# Nanobody substitutions against a bacterial lactoylglutathione lyase family enzyme

The starting design is a 119-residue nanobody with no reliably modelled position on its target, a bacterial catechol 2,3-dioxygenase-like enzyme of the lactoylglutathione lyase family. All structures and binding effects here are model predictions, not experimental findings.

Target sequence: MDWKLEVLVIPVSDVDRAKEFYAGKLGFSLDTDFAPNEHFRVVQVTPPGSACSIVFGKGLPTGSQMKGCQFVVADIAAAADQLTGAGIEHSGMVHFADGAQTPGRDPQDADYGTFVFFDDPDGNTWSVQQGKR

Starting nanobody: EVQLVESGGGLVQPGGSLRLSCAASGRTFGRLIMGWFRQAPGQEREFVALINPSDDSTDYSDSAKGRFTISRDNAKNTVYLQMNSLKPEDTGVYFCAAVVLSRFLQVYWGQGTQVTVSS

Modelled complex:
Amino acid sequence: MDWKLEVLVIPVSDVDRAKEFYAGKLGFSLDTDFAPNEHFRVVQVTPPGSACSIVFGKGLPTGSQMKGCQFVVADIAAAADQLTGAGIEHSGMVHFADGAQTPGRDPQDADYGTFVFFDDPDGNTWSVQQGKR
Amino acid sequence: EVQLVESGGGLVQPGGSLRLSCAASGRTFGRLIMGWFRQAPGQEREFVALINPSDDSTDYSDSAKGRFTISRDNAKNTVYLQMNSLKPEDTGVYFCAAVVLSRFLQVYWGQGTQVTVSS
Repeated sequence: MDWKLEVLVIPVSDVDRAKEFYAGKLGFSLDTDFAPNEHFRVVQVTPPGSACSIVFGKGLPTGSQMKGCQFVVADIAAAADQLTGAGIEHSGMVHFADGAQTPGRDPQDADYGTFVFFDDPDGNTWSVQQGKR
Repeated sequence: EVQLVESGGGLVQPGGSLRLSCAASGRTFGRLIMGWFRQAPGQEREFVALINPSDDSTDYSDSAKGRFTISRDNAKNTVYLQMNSLKPEDTGVYFCAAVVLSRFLQVYWGQGTQVTVSS
């Protein structure tokens, strides 16, 4: 039986700011913005090429700031350029050598060897990993 | 599929109390956000109260705060709305709603129960 993770709920303090970040700056598809009143709101966005959506809003079952979630991309240099062009602060490309985070692309350009880290405005953290081309 | 059945509505005088019940049947997870909405004739549905399934935290509209209390009984899959100090402007059809956070957001509605506050 296949298990698919398809909804990730994250905490935000300002729903419009988060919507601008994910749908505006990052260009994720805006699937839903449902607000039957001022106290309940669900905004759902989907990264390009993913079946998993990111959900934020008001009155949602959320915990602490999200840490440790990761995107995989076919071209991490292009992803870093996209973040820079959108005005999003990020680590630049990094890799891990001898257990230490080291600036720059993986020297052998291995699949899954190069990363970029960035945060959203609410301190939810994301990593981006170079996948297969 | 979730089915919702409201009960407890009726005619009450101003200052009176009513307790609404909403029984959920079908598959229920601790992931259902449950709430109450109301609709006066010619008006859109408006939010009244909601309860978060994970920690039982609650939220209320300004008009309900201090007068209404939402609660739930997980063993019975039932959500309650205790309405005190009722006013004529509380008159309307009260709907139970369940919101399922899924890849495609789903909102389930009950048929509604009439609450009438008048002398």

Numbering is sequential along each chain and follows no antibody scheme. Each mutant is made from, and compared with, the best design so far, called the incumbent. Substitutions always refer to the nanobody.

## The CDR3 and CDR2 loops

With L101W in CDR3, computed binding goes down. Neither the leucine version nor the bulkier tryptophan version settles on the target, so no contact accounts for the loss.

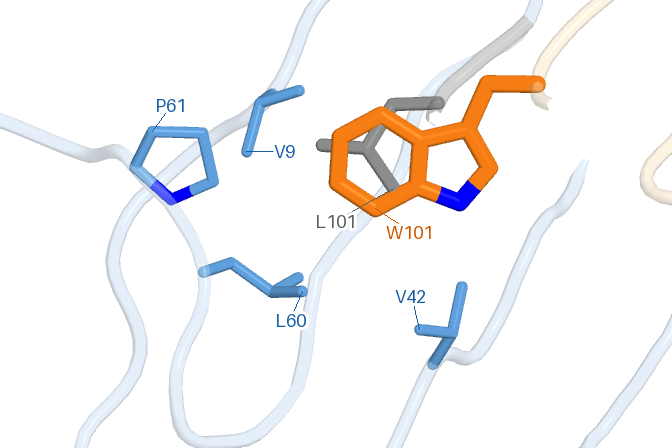
L101W near target V9, V42, L60 and P61, with the old side chain in gray, the new one in orange and target residues in blue. In every panel, a dashed line is a polar contact in that particular model; the description keeps to bonds found in a majority of the models.

The adjacent CDR3 substitution, S102N, is predicted to weaken binding. An amide offers more hydrogen-bonding options than a hydroxyl, but the placement remains uncertain and no partner can be assigned.

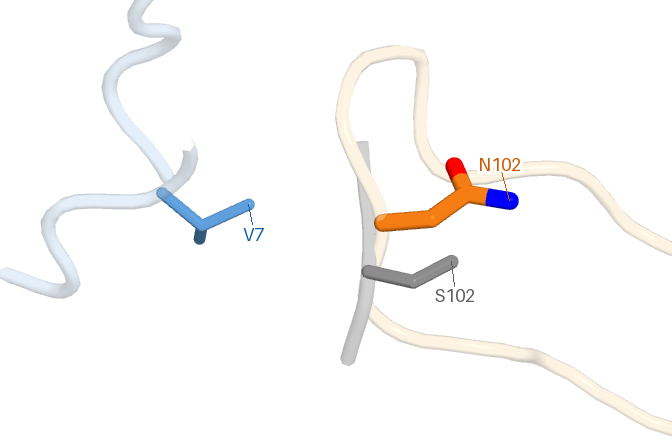
S102N beside target V7.

L50F in CDR2 leaves the modelled interface essentially unchanged. An aromatic ring in place of the branched side chain does not resolve how the nanobody docks, and leucine stays.

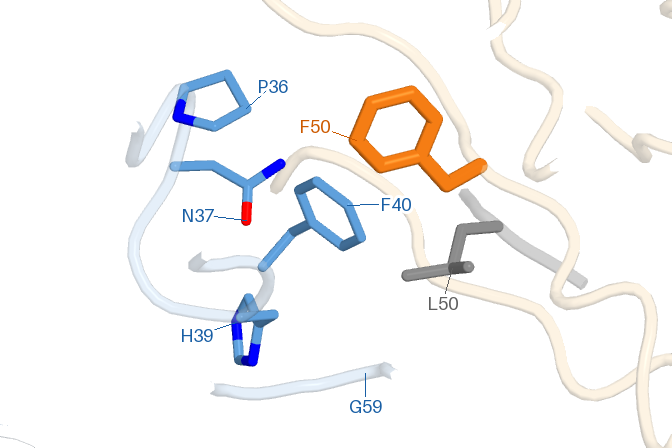
L50F with target P36, N37, H39, F40 and G59.

The mutant S54D/D59T/S102Q/R103K makes the modelled interaction weaker. It moves a negative charge within CDR2 and exchanges polar side chains in CDR3. The complex is still ill-defined, and the effects cannot be separated.

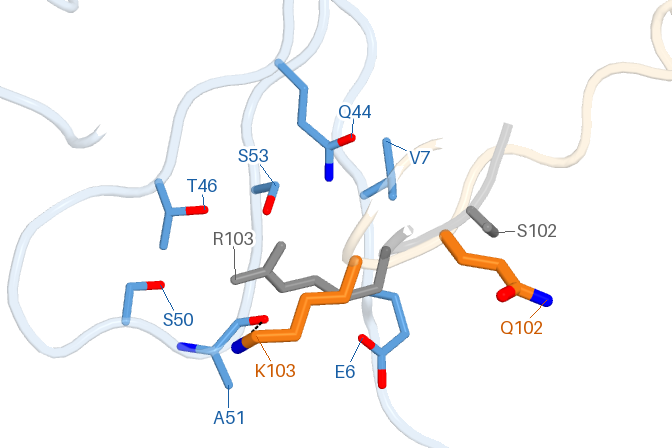
R103K and S102Q among target residues including E6, V7, Q44, T46 and S53.

S54F/T58I/F104N/V107P improves the modelled interface greatly and becomes the incumbent. The nanobody now has a defined pose, in which F54 of CDR2 rests against target P61 and P107 of CDR3 against target F34. Both pair a proline with an aromatic ring, a common way to bury nonpolar surface.

Nanobody I58 and N104 make no lasting contact, though they could influence loop shape. No single substitution can be credited, and all four are carried forward.

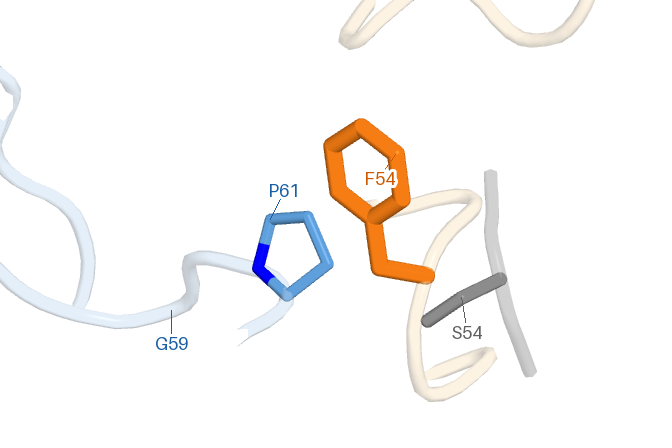
S54F near target G59 and P61, with the previous nanobody superimposed on the new pose.

Computed binding falls sharply with F54W. Phenylalanine lay against target P61, whereas with tryptophan the whole nanobody loses its defined placement. The larger indole probably does not fit beside this target loop.

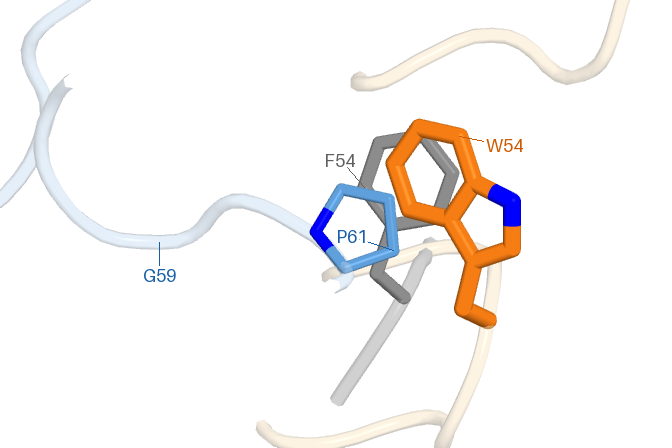
F54W beside target G59 and P61.

## CDR1 and the target's F40

I33V in CDR1 is predicted to strengthen binding and is adopted. Valine touches target F40 just as isoleucine did, while nanobody L50 loses its contact with that ring. The contacts do not explain the gain, although a side chain shorter by one carbon may sit more comfortably against F40.

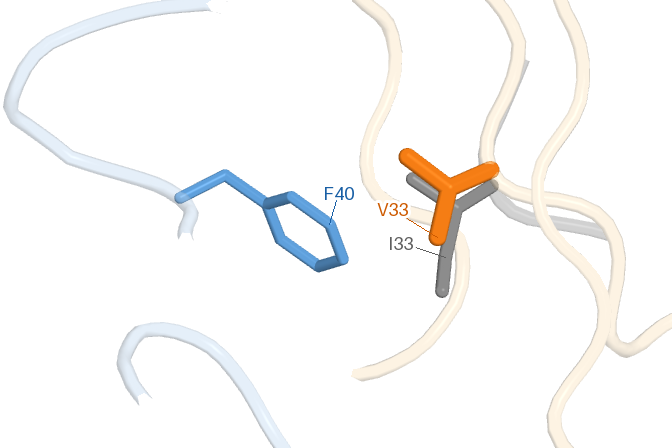
I33V against target F40.

## CDR3 along the target's strands

N104W makes little difference to computed binding, so asparagine is retained. Both side chains only graze target Q44. That such a large change in size matters so little suggests a position pointing mostly away from the interface.

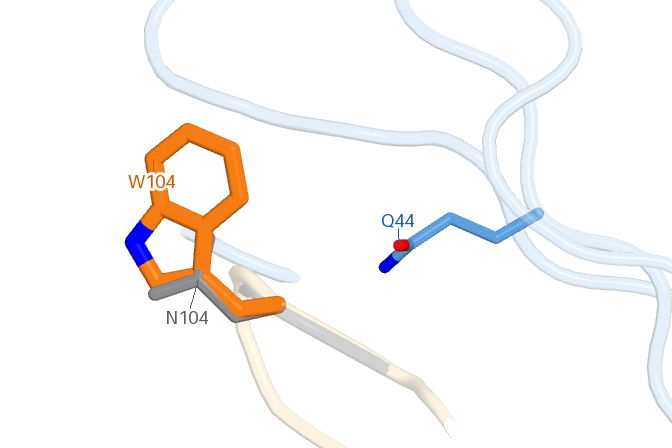
N104W near target Q44.

The modelled interaction gets stronger with L105I, which joins the incumbent. Like leucine, isoleucine lies against target T32, V42, Q44 and V55, and its backbone hydrogen-bonds to T32 and Q44. Beta-branched residues favor an extended backbone, which may suit a segment running along target strands.

CDR2 also adjusts. Nanobody N52 and F54 reach target F40, F54 adds target L60, and nanobody L50 moves off target P36.

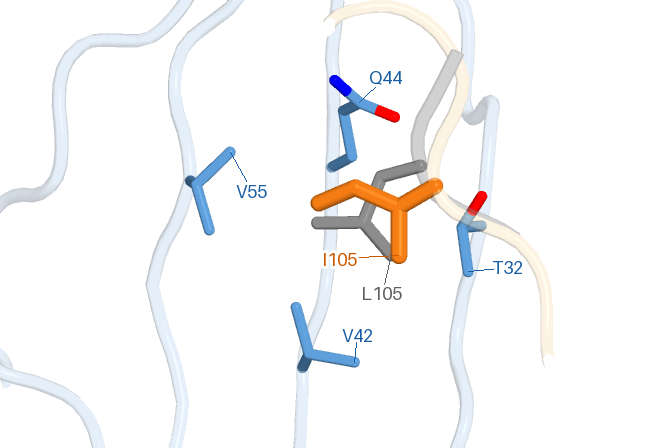
L105I with target T32, V42, Q44 and V55.

## Contacts across the CDR loops

Under V33A/F54H/N104P/P107I, the modelled interface deteriorates badly. Nanobody A33 still meets target F40, P104 brushes target Q44, and I107 covers target F34. H54 gives up F40 but lies along target G59, L60 and P61, hydrogen-bonding to the L60 backbone.

Among the changes elsewhere, two backbone hydrogen bonds disappear: nanobody R103 to target Q44, and nanobody I105 to target T32. Proline at 104 could distort the stretch between them, but this mutant does not isolate its effect.

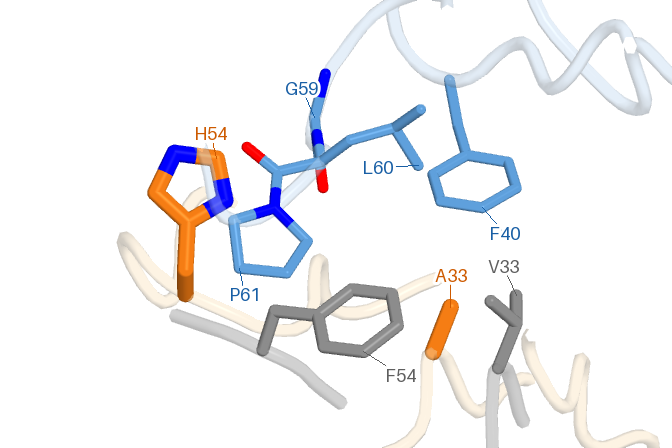
F54H and V33A with target F40, G59, L60 and P61.

L50I/D59A/L101K/N104A is predicted to weaken binding severely, and the nanobody no longer docks in a consistent way. Alanine cannot make the hydrogen bonds from nanobody D59 to target N37 and H39, and lysine puts a charge where nanobody L101 lay against target P61. Either could be costly. Nanobody L50 and N104 had only marginal contacts, but their replacements cannot be excluded as causes.

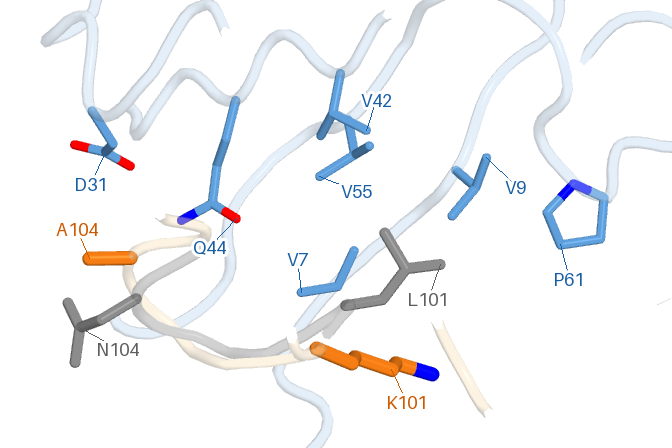
L101K and N104A with target residues including V7, V9, V42, Q44 and P61.

I105H sends computed binding far down. Histidine only skims target T32 and Q44, losing the isoleucine's backbone hydrogen bonds and its contacts with target V42 and V55. The backbone bond from nanobody S102 to Q44 also goes, and nanobody F54 leaves target F40 and L60. A flat, polar ring seems a poor match for this valine-lined patch.

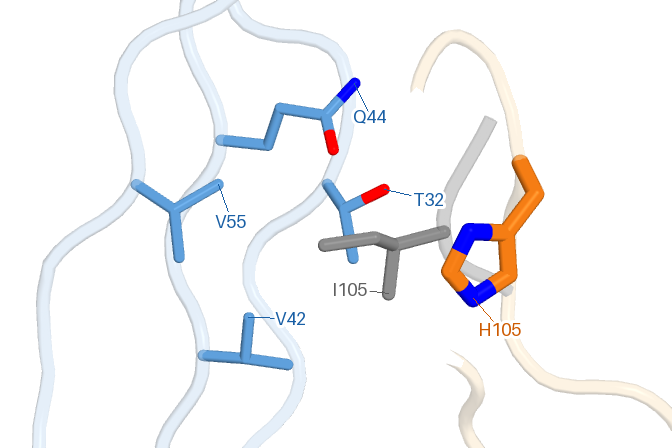
I105H with target T32, V42, Q44 and V55.

The modelled interaction becomes much weaker with L50H. Leucine lightly touched target P36, N37 and F40, while histidine forms a hydrogen bond to N37. Nanobody F47 and D59 gain contacts with P36 and N37 respectively, but nanobody N52 and F54 leave F40, and F54 also leaves target L60. The new bond may not repay the cost of placing a polar group beside a proline and a phenylalanine.

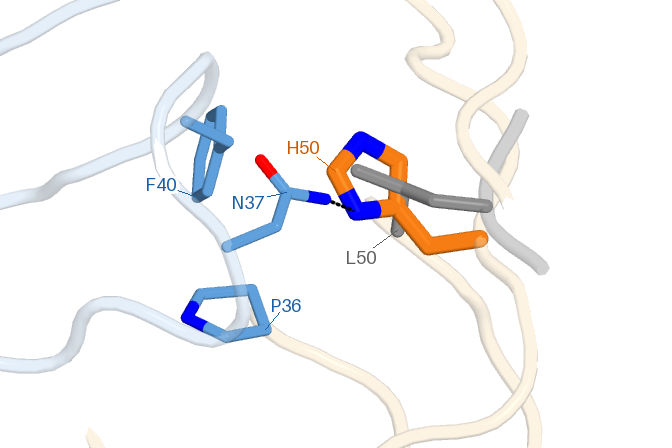
L50H with target P36, N37 and F40.

With P107Y, the modelled interface deteriorates markedly. Proline sat against target F34, but the tyrosine mutant has no dependable pose. Tyrosine is much larger and lacks proline's backbone constraint, so crowding or a change in CDR3 shape could be responsible.

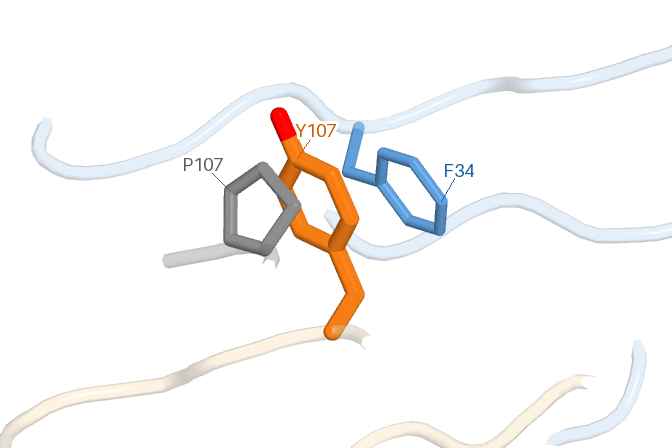
P107Y beside target F34.

F54L causes a steep drop in computed binding. Phenylalanine spanned target F40, L60 and P61, whereas leucine reaches only P61. Nanobody L50 also replaces N52 against F40. Taken with the tryptophan result, this suggests that the site needs a ring of about phenylalanine's size and that hydrophobicity alone is insufficient.

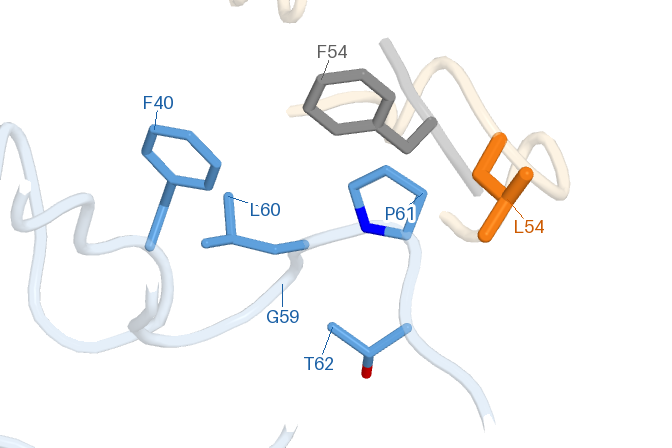
F54L with target F40, G59, L60, P61 and T62.

## The C-terminal side of CDR3

I105N is predicted to weaken binding. Asparagine hydrogen-bonds to target T32 and Q44 and stays against Q44, but it gives up the isoleucine's contacts with target V42 and V55. Elsewhere, nanobody N52 and F54 lose contacts while F47, L50 and L101 gain some. As with histidine, the likely cost is the loss of nonpolar cover over the two valines, perhaps softened here by the hydrogen bonds.

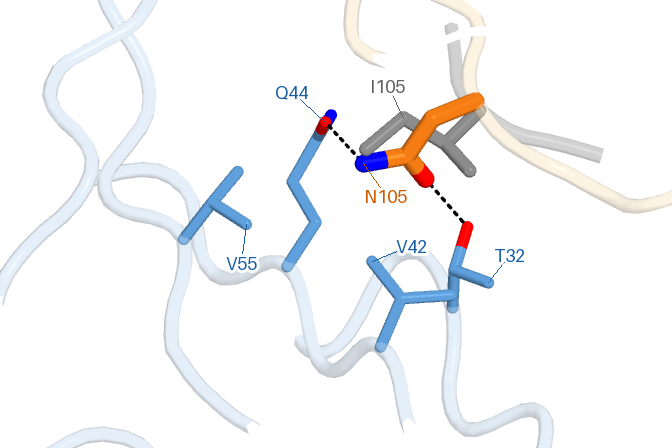
I105N with target T32, V42, Q44 and V55.

With Q106G, the modelled interface improves, and the substitution is kept. Glutamine had no persistent contact and glycine only brushes target T32, so the benefit is probably indirect. Glycine's flexible backbone may help nanobody I105 and P107 settle on either side of it.

Nanobody F47 and L50 gain contact with target P36, and L50 with target F40. Nanobody N52 and F54 release F40, and F54 releases target L60. Several poorer mutants lose these same contacts, so that loss alone is unlikely to explain their outcomes.

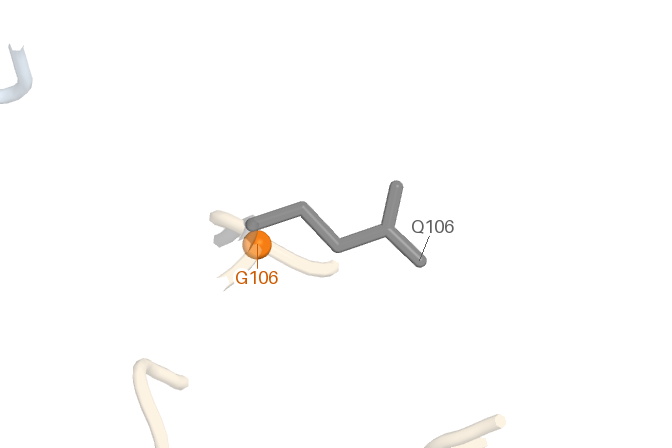
Q106G, with no target residue close enough to be drawn.

## The complex

The best design overall carries I33V/S54F/T58I/F104N/L105I/Q106G/V107P. Its predicted binding is far stronger than that of the starting design, and its interface is modelled with confidence.

Final nanobody: EVQLVESGGGLVQPGGSLRLSCAASGRTFGRLVMGWFRQAPGQEREFVALINPFDDSIDYSDSAKGRFTISRDNAKNTVYLQMNSLKPEDTGVYFCAAVVLSRNIGPYWGQGTQVTVSS

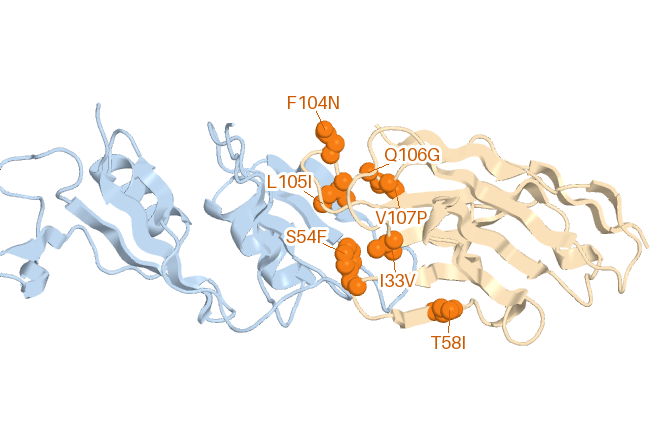
The final complex, with the target in pale blue, the nanobody in pale orange and side chains that differ from the start as orange spheres.

## What the target wants from a binder

Along the target's strands, the predictions favor an aliphatic side chain at nanobody position 105 over target V42, Q44 and V55, with isoleucine ahead of leucine. The backbones of nanobody S102 and R103 hydrogen-bond to Q44. R103 also forms a salt bridge with target D31 and hydrogen bonds to target T46 and the A51 backbone, although it is never varied alone. Position 104 accepts asparagine or tryptophan, and glycine is preferred to glutamine at 106.

Around the target's loops, the predictions favor nonpolar partners of closely matched size. Nanobody F54 and L101 meet target P61, while V33, L50 and V99 meet target F40. Target F34 is covered by nanobody P107, V99 and the framework residues F37 and W109, and target P36 by nanobody F37, F47 and L50. Polar support comes from nanobody D59 bonding to target N37 and H39, and from nanobody N52 bonding to the target G59 backbone.

The predictions argue against tryptophan or leucine at 54, tyrosine at 107, histidine at 50, and histidine or asparagine at 105. On this surface, extra bulk or a new side-chain hydrogen bond appears to be worth less than a close nonpolar fit.